Biochemist: The target is a bacterial HEPN domain-containing protein: MISVAELDNIARARIEDAKVLLTAGRYDGATYLCGYAVEVALKARICRTLNWTEFPSTGNEFQAYRSFQTHELDVLLRLSGQEARTKQNYFSLWNAVAIWKVESRYNVVGTVQQPDATAMIQAAEELVAVL

The starting nanobody, numbered sequentially along its chain, is: EVQLVESGGRLVRTGGSLRLSCAASGFTVSRASMGWFRQAPGKEREVVAAIYIYSNSLWHADSVKGRFTISRDNAKNTVYLQMNSLKPEDTAVYYCAAYPRSPGTLIWHEYWGQGTQVTVSS

In silico complex, binder last:
């Protein structure tokens, strides 16, 4: 189990990690971490919506919560109760991050360029701040 | 060159129906997120309905849910907004917006049509 406060810390840390990677020219890694930052922020929001103090973090802890064991951002957004607000008020930001898939970790190195990474980091940071 | 051309806006009576069309050129609608927005006099532009391509999902604002339906026809490269049970508060200029992605990138472009006027009378 991971606490809501730790989930918030992790989401912010992944954004900062992505900014460091951007500065170092490591664009694939930067955009990859942005997706996880949004995922973790959504998990924190899910906890707030359900009045949970912690989120499942192991396969054993997910046994009763299999629907919550996902990397699909749109599924997590629906579970968070924020789908209407996000799609209404932050349409462009959500569109920018919604392409992220966990399978991106298998992308060919060099797939992402600097403008891509910059745009993804900005969108992810803005979303994390409002989720 | 990307272009979006809205059509179908007109004067209709309360309770009536109308279908708006957004013909796209310069990109394929099946590879873009698409949205219908509206702007009433003195109000900010608001999203009414959307297709989010990467989640393959449709979304409708609460104010129009159950009355309006967004759809697309890939063969005609066109997006539609079917509007039923129209009310005077639906009076606005309706805009089509497109968010195509440059192939092989994460960069989004934002394009707007010129709008089509919908007026709902008593």
């Amino acid at each position: 189990m991971i606490s809501v406060a730790e989930l918030d810390n992790i989401a912010r840390a992944r954004i900062e990690d992505a900014k460091v990677l951007l500065t170092a020219g490591r664009y694939d890694g930067a955009t990859y971490l942005c997706g996880y930052a949004v995922e973790v922020a959504l998990k924190a929001r899910i906890c707030r919506t359900l009045n949970w103090t912690e989120f499942p973090s192991t396969g054993n802890e997910f046994q009763a919560y299999r629907s919550f064991q996902t990397h699909e951002l749109d599924v997590l957004l629906r579970l968070s109760g924020q789908e209407a607000r996000t799609k209404q008020n932050y349409f462009s930001l959500w569109n920018a991050v919604a392409i992220w898939k966990v399978e991106s970790r298998y992308n060919v190195v060099g797939t992402v360029q600097q403008p891509d990474a910059t745009a993804m980091i900005q969108a992810a940071e803005e979303l994390v701040a409002v989720l | 060159e990307v272009q979006l051309v809205e059509s179908g806006g007109r004067l209709v009576r309360t309770g009536g129906s109308l279908r708006l069309s957004c013909a796209a050129s310069g990109f394929t609608v099946s590879r873009a997120s698409m949205g219908w927005f509206r702007q009433a006099p003195g109000k900010e532009r608001e999203v009414v309905a959307a297709i989010y391509i990467y989640s393959n999902s449709l979304w409708h604002a609460d104010s129009v849910k159950g009355r309006f339906t967004i759809s697309r026809d890939n063969a005609k490269n066109t997006v539609y907004l079917q509007m039923n049970s129209l009310k005077p508060e639906d009076t606005a200029v309706y805009y089509c917006a497109a968010y195509p992605r440059s192939p092989g990138t994460l960069i989004w472009h934002e394009y707007w049509g010129q709008g089509t006027q919908v007026t709902v009378s008593s």

Structural biologist: Every structure and binding outcome here is predicted rather than measured.

Biochemist: After Ser33→Asp + Ser55→Arg, how well does the nanobody bind?

Structural biologist: Probably less well, so the starting design stays. These mutations lie in the binding loops CDR1 and CDR2, but neither design has a reliable placement on the target, so contacts cannot explain the drop.

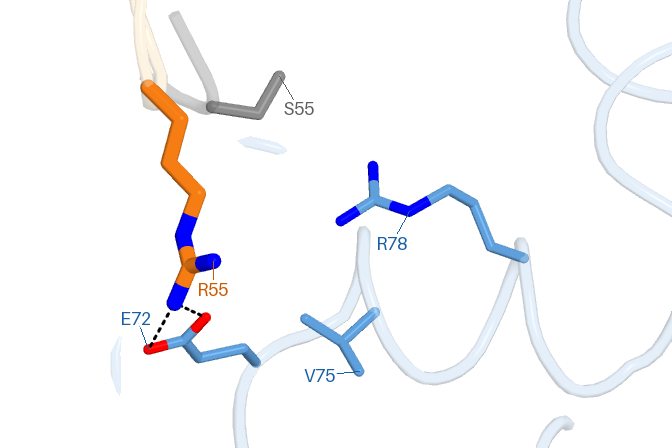
Ser55→Arg near target Glu72, Val75 and Arg78, with the old binder laid onto the new pose, the old side chain gray, the new one orange and target residues blue. Only one of the repeated predictions is pictured each time, with dashes for its possible hydrogen bonds; the text follows the consensus of the predictions, so the two can differ.

Biochemist: Which way does affinity move with Tyr99→Pro + Arg101→Lys + Gly104→Ile?

Structural biologist: Downward, by prediction, so we keep the original. Proline and the loss of a glycine could restrict the shapes available to CDR3, but with the binding geometry still uncertain, that is only a guess.

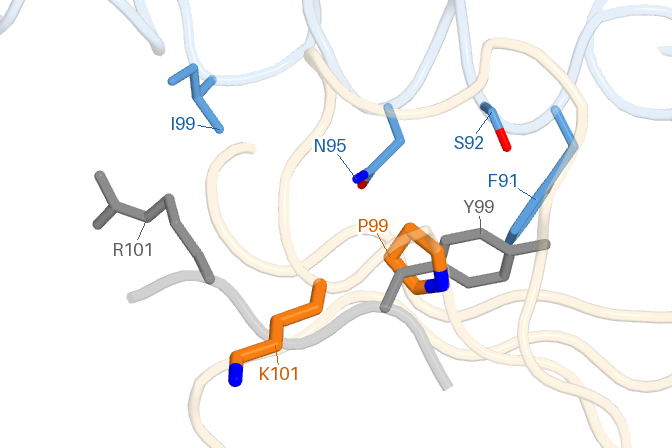
Tyr99→Pro and Arg101→Lys, with target Phe91, Ser92, Asn95 and Ile99.

Biochemist: Should I worry about binding with Ile53→Tyr + Trp59→Val + Glu110→Leu?

Structural biologist: No, it is predicted to improve, and this becomes the best design so far. The nanobody now settles on a defined site. In CDR2, Tyr53 rests against target Ile99, and Val59 against target Lys87 and Gln88. In CDR3, Leu110 meets target Phe91, whose nonpolar ring plausibly suits leucine better than a charged glutamate. This step alone cannot divide the credit.

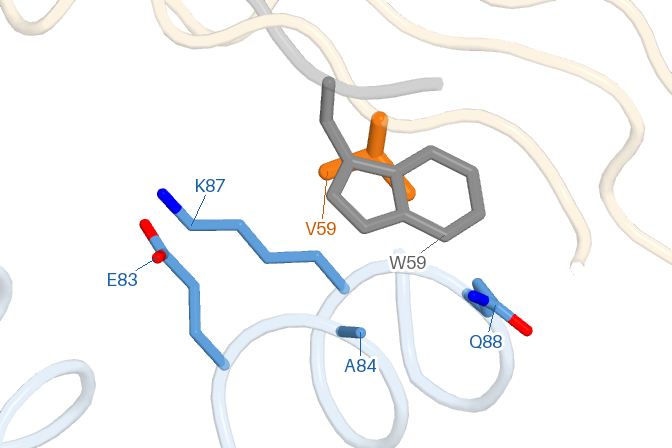
Trp59→Val beside target Glu83, Ala84, Lys87 and Gln88.

Biochemist: Will the target be held less tightly after Val59→Trp?

Structural biologist: No, more tightly in the model, so tryptophan returns. It covers target Lys87 and Gln88 as valine does and also reaches Glu83, probably because its broad ring spans more of the helix. Elsewhere, binder Tyr54 gains hydrogen bonds to target Asp74 and Trp94, while binder Ser33 and Ala50 leave target Phe91 and binder Tyr52 loses its hydrogen bond to the Lys87 backbone. The previous gain therefore seems to come from Tyr53, Leu110 or both.

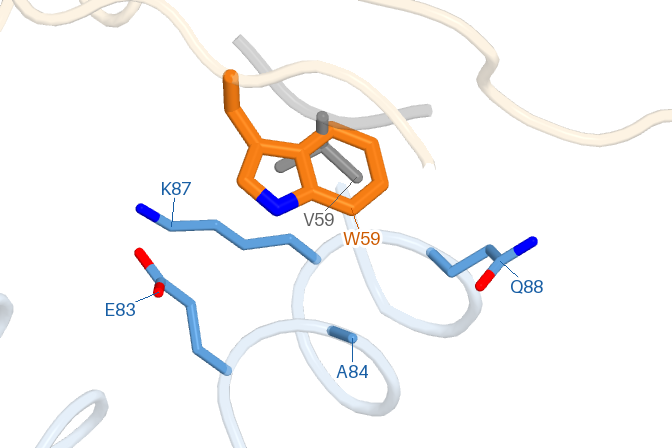
Val59→Trp beside target Glu83, Ala84, Lys87 and Gln88.

Biochemist: Is Ser55→Asn + Gly104→Leu likely to harm binding?

Structural biologist: No, a benefit is expected, and both carry forward. In CDR2, Ser55 only grazes target Asp74, whereas the longer asparagine forms a hydrogen bond with it, a natural pairing of amide and carboxylate. Position 104 in CDR3 has no lasting target contact either way. The new bond is a plausible cause, though neither mutation is tested alone.

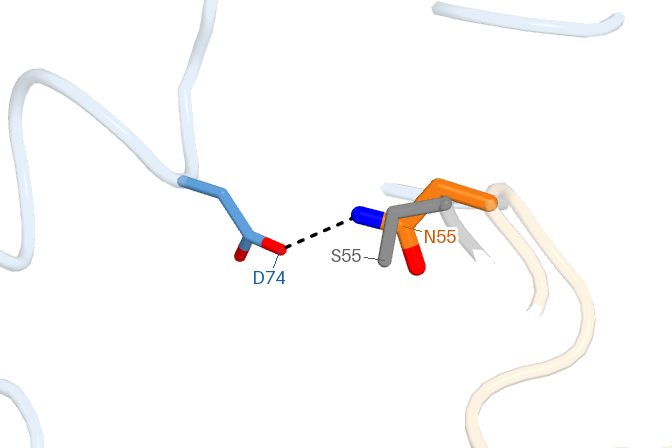
Ser55→Asn next to target Asp74.

Biochemist: Where does Tyr52→Phe + Leu106→Gly stand against the best design so far?

Structural biologist: About level in predicted binding, so it is not adopted. Either ring at CDR2 position 52 lies against target Lys87, Phe91 and Asn95, suggesting that the hydroxyl is dispensable. Neither residue at CDR3 position 106 consistently touches the target.

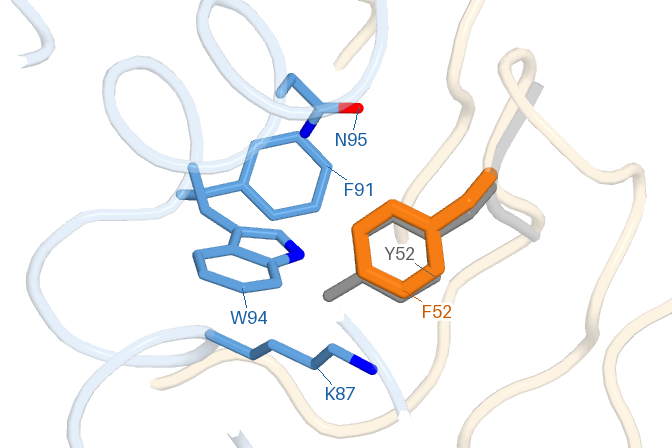
Tyr52→Phe among target Lys87, Phe91, Trp94 and Asn95.

Biochemist: How well does it bind after Tyr54→Glu + Tyr99→Leu + Ile107→His?

Structural biologist: Far less well, the prediction says, and it no longer docks reliably. Beforehand, Tyr54 in CDR2 hydrogen-bonds to target Asp74 and Trp94 and also contacts Ala98, Ile99 and Val102. In CDR3, Tyr99 lies along target Ser92, Asn95, Ala96 and Ile99, and Ile107 meets target Pro115. Glutamate could be repelled by Asp74, but any of the three mutations may contribute.

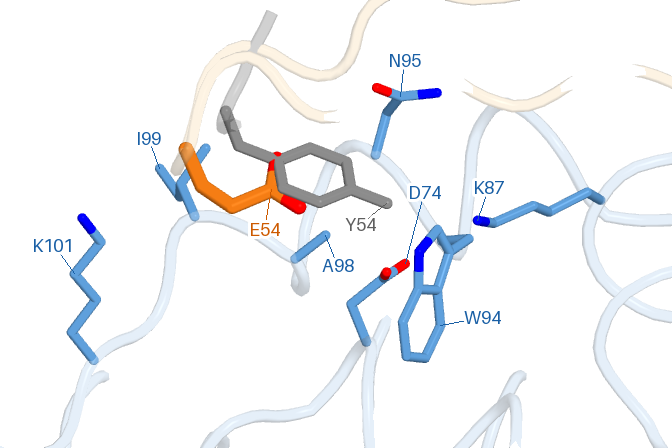
Tyr54→Glu, with target Asp74, Trp94, Ala98 and Ile99 among the residues shown.

Biochemist: In which direction does Met34→Ile + Ile107→Leu + Leu110→Asp take affinity?

Structural biologist: Steeply downward in the computation, with no dependable pose left. Met34 in CDR1 only brushes target Phe91, while binder Ile107 and Leu110 make nonpolar contacts with target Pro115 and Phe91, respectively. Burying an aspartate against that ring would probably be costly, although the other mutations could disturb the fit too.

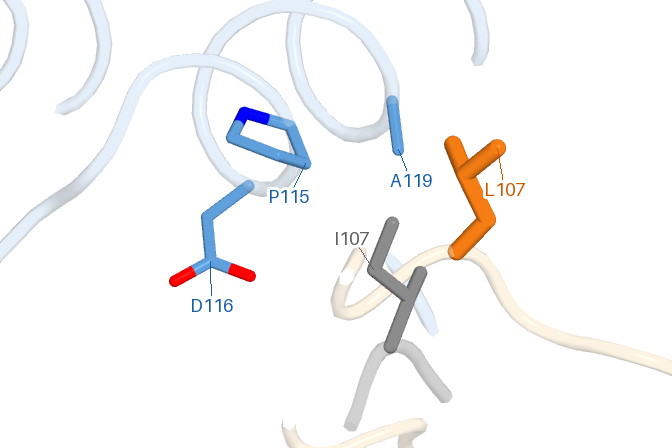
Ile107→Leu near target Pro115, Asp116 and Ala119.

Biochemist: Is Tyr52→Asn + Tyr54→Lys + Arg101→Tyr any cause for concern?

Structural biologist: Yes, binding is predicted to worsen greatly, and the placement becomes uncertain. CDR2 gives up two rings that cover target residues including Phe91, Trp94 and Asn95. CDR3 loses the positive charge behind Arg101's salt bridge to target Glu103. Polar asparagine and lysine probably cannot replace that aromatic surface, but the losses cannot be separated.

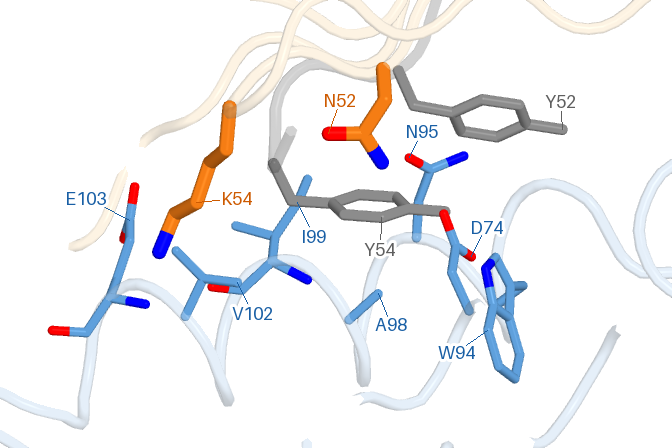
Tyr54→Lys and Tyr52→Asn, with the variant laid onto the earlier design's pose near target Asp74, Trp94, Asn95 and Ile99.

Biochemist: Will the grip be looser after Trp108→Tyr + His109→Lys?

Structural biologist: Yes, the modelled grip is looser, so neither CDR3 mutation stays. Trp108 leans on target Ile99, whereas Tyr108 meets target Ala96, Asp116, Ala119 and Met120. Position 109 makes no persistent contact in either form. Meanwhile, binder Tyr54 loses target Val102, binder Tyr99 loses target Ile99, and the Arg101 salt bridge breaks. The tyrosine's new neighbors apparently do not compensate.

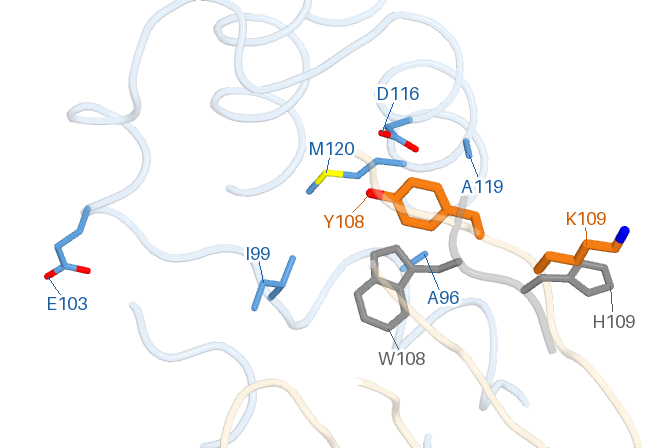
Trp108→Tyr and His109→Lys, with target Ala96, Ile99, Glu103, Asp116, Ala119 and Met120.

Biochemist: Would you expect Tyr54→Thr + Tyr99→Arg to hurt binding?

Structural biologist: Yes, the predicted harm is large, and no trustworthy pose remains. Threonine is probably too short to reach target Asp74 and Trp94 as Tyr54 does. Flexible, charged arginine may also be a poor substitute for a ring lying along target Ser92 and Asn95. Either or both could be responsible.

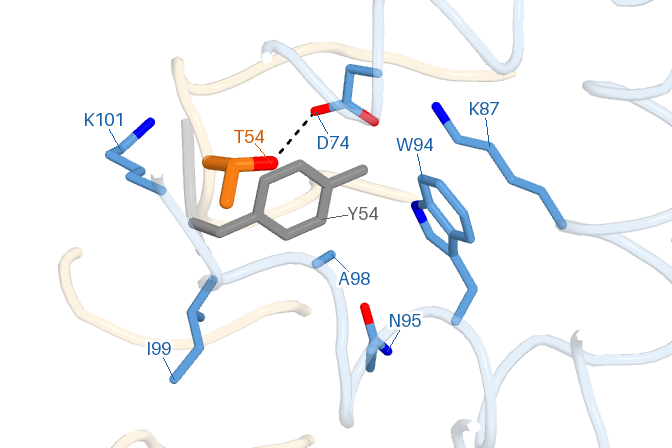
Tyr54→Thr, with target residues including Asp74, Trp94, Ala98 and Ile99.

Biochemist: How does Tyr52→Phe + Trp108→Tyr + Leu110→Asp compare with the best design so far?

Structural biologist: It falls far behind in predicted binding. Binder Phe52 keeps the tyrosine's contacts, but Tyr108 leaves target Ile99 and only skims Ala96 and Ala119, while Asp110 loses leucine's hold on target Phe91. The Arg101 salt bridge also disappears. Both variants carrying Asp110 fare very badly, which suggests that this position prefers a nonpolar side chain, though neither isolates it.

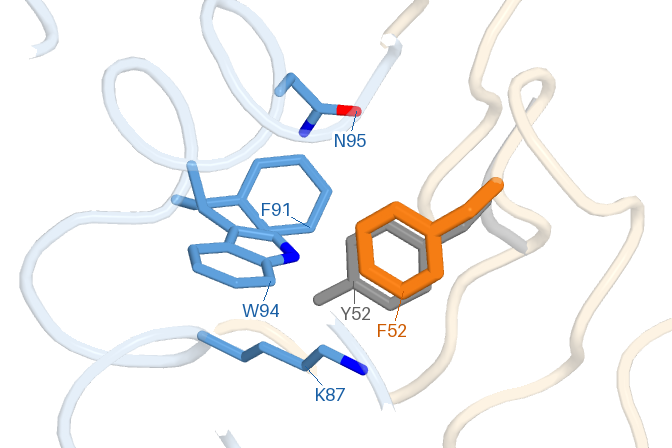
Tyr52→Phe beside target Lys87, Phe91, Trp94 and Asn95.

Biochemist: After Pro100→Ala + Leu106→Gly, how well does it bind?

Structural biologist: Better, according to the prediction, and both mutations are kept. The contacts do not explain why. Neither CDR3 position steadily touches the target before or after, and binder Tyr54 loses target Val102 while binder Tyr99 loses target Ala96 and Ile99. Perhaps a more flexible loop settles with less strain.

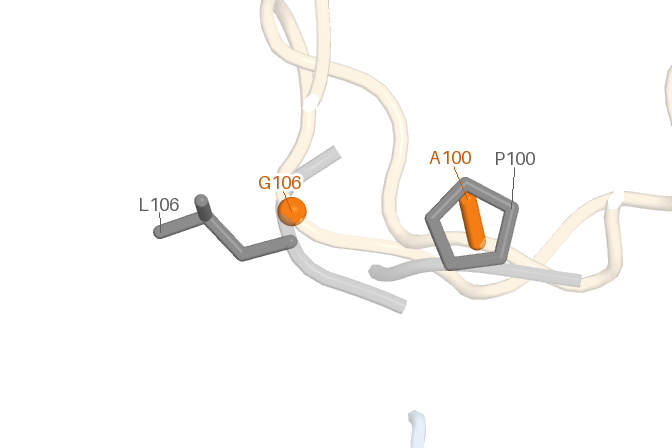
Leu106→Gly and Pro100→Ala, with no target residue close enough to be drawn.

Biochemist: Where does affinity go with Ser33→Leu + Tyr54→Phe?

Structural biologist: Sharply down in the model, which can no longer place the nanobody with confidence. Ser33 in CDR1 hydrogen-bonds to target Asn95, and leucine offers bulk instead of a hydroxyl. Phenylalanine keeps the ring at position 54 but lacks the hydroxyl for bonding to target Asp74 and Trp94. Lost hydrogen bonds, crowding or both may account for it.

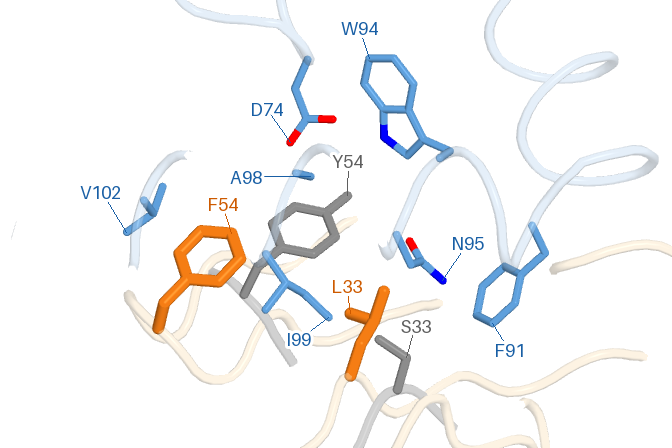
Tyr54→Phe and Ser33→Leu, with target residues including Asp74, Phe91, Trp94 and Asn95.

Biochemist: Should I worry about Ser33→Gly + Tyr99→Ser?

Structural biologist: Yes, predicted binding is much weaker. Gly33 loses the hydrogen bond to target Asn95 and hardly reaches the surface. Binder Ser99 does hydrogen-bond to target Ser92 and Asn95 and touch Phe91, but the nanobody shifts. Its framework gains contacts with target Gln88, while Tyr54 loses its bonds to target Asp74 and Trp94. The new interactions seem a poor trade.

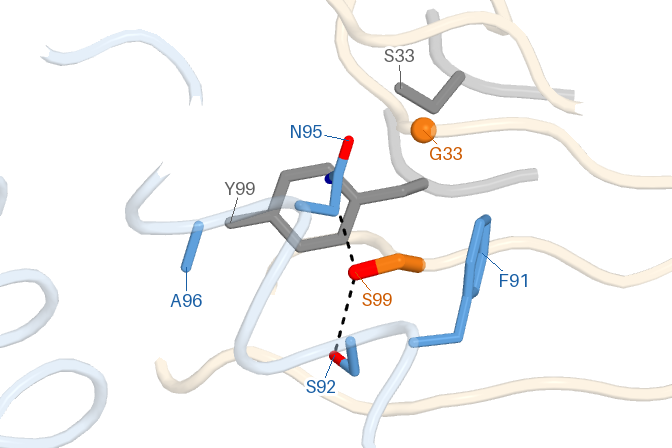
Tyr99→Ser and Ser33→Gly near target Phe91, Ser92, Asn95 and Ala96.

Biochemist: Will the target be bound less tightly after Tyr53→Trp + Trp108→Tyr?

Structural biologist: Yes, less tightly by prediction, so neither is adopted. Either ring at position 53 rests on target Ile99, and either at 108 now merely grazes target Asp116. Binder Tyr54 stops packing against target Trp94, which may outweigh the contacts that binder Val47 and Tyr99 gain with target Gln88 and Ala96, but the cause is unclear.

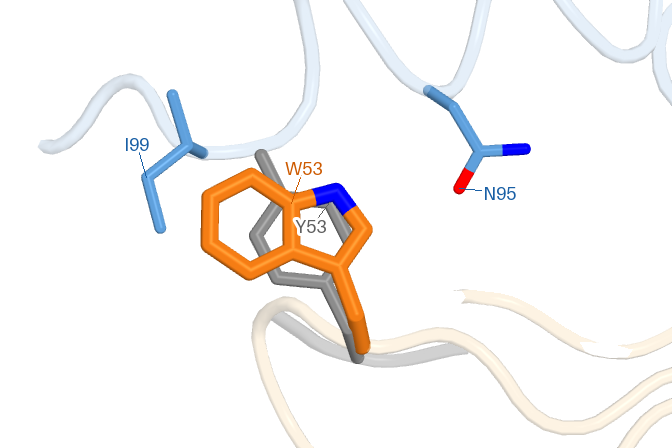
Tyr53→Trp beside target Asn95 and Ile99.

Biochemist: Which design comes out best overall?

Structural biologist: The one carrying Ile53→Tyr + Ser55→Asn + Pro100→Ala + Gly104→Leu + Leu106→Gly + Glu110→Leu. It has a confidently modelled interface and is predicted to bind far better than the start: EVQLVESGGRLVRTGGSLRLSCAASGFTVSRASMGWFRQAPGKEREVVAAIYYYNNSLWHADSVKGRFTISRDNAKNTVYLQMNSLKPEDTAVYYCAAYARSPLTGIWHLYWGQGTQVTVSS

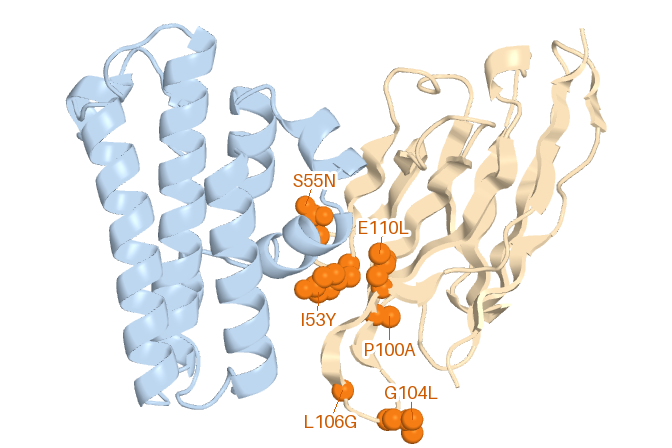
The whole final complex, with the target pale blue, the binder pale orange and side chains that differ from the start as orange spheres.

Biochemist: So what does this target want from a binder?

Structural biologist: The predictions favor an aromatic CDR2 laid against a largely helical surface. That means a broad tryptophan at 59 over target Glu83, Ala84, Lys87 and Gln88, a ring at 52 with or without its hydroxyl, and tyrosine at 53 against target Ile99. They also favor hydrogen bonds from binder Tyr54 to target Asp74 and Trp94, from Asn55 to target Asp74, and from the small Ser33 to target Asn95.

In CDR3, the favored design sets Tyr99 against target Ser92 and Asn95, nonpolar Ile107 and Leu110 against target Pro115 and Phe91, and positive Arg101 against an acidic target residue, now Asp116. Framework Phe37 and Val47 add packing on target Phe91 and Gln88, and the small Ala100 and Gly106 help as a pair without steady contact.

The predictions argue against replacing Tyr54, Tyr99 or Ser33, putting an acid at 110, or swapping Trp108 for tyrosine. Those warnings all come from combined mutations, so each is a recurring pattern rather than an isolated effect.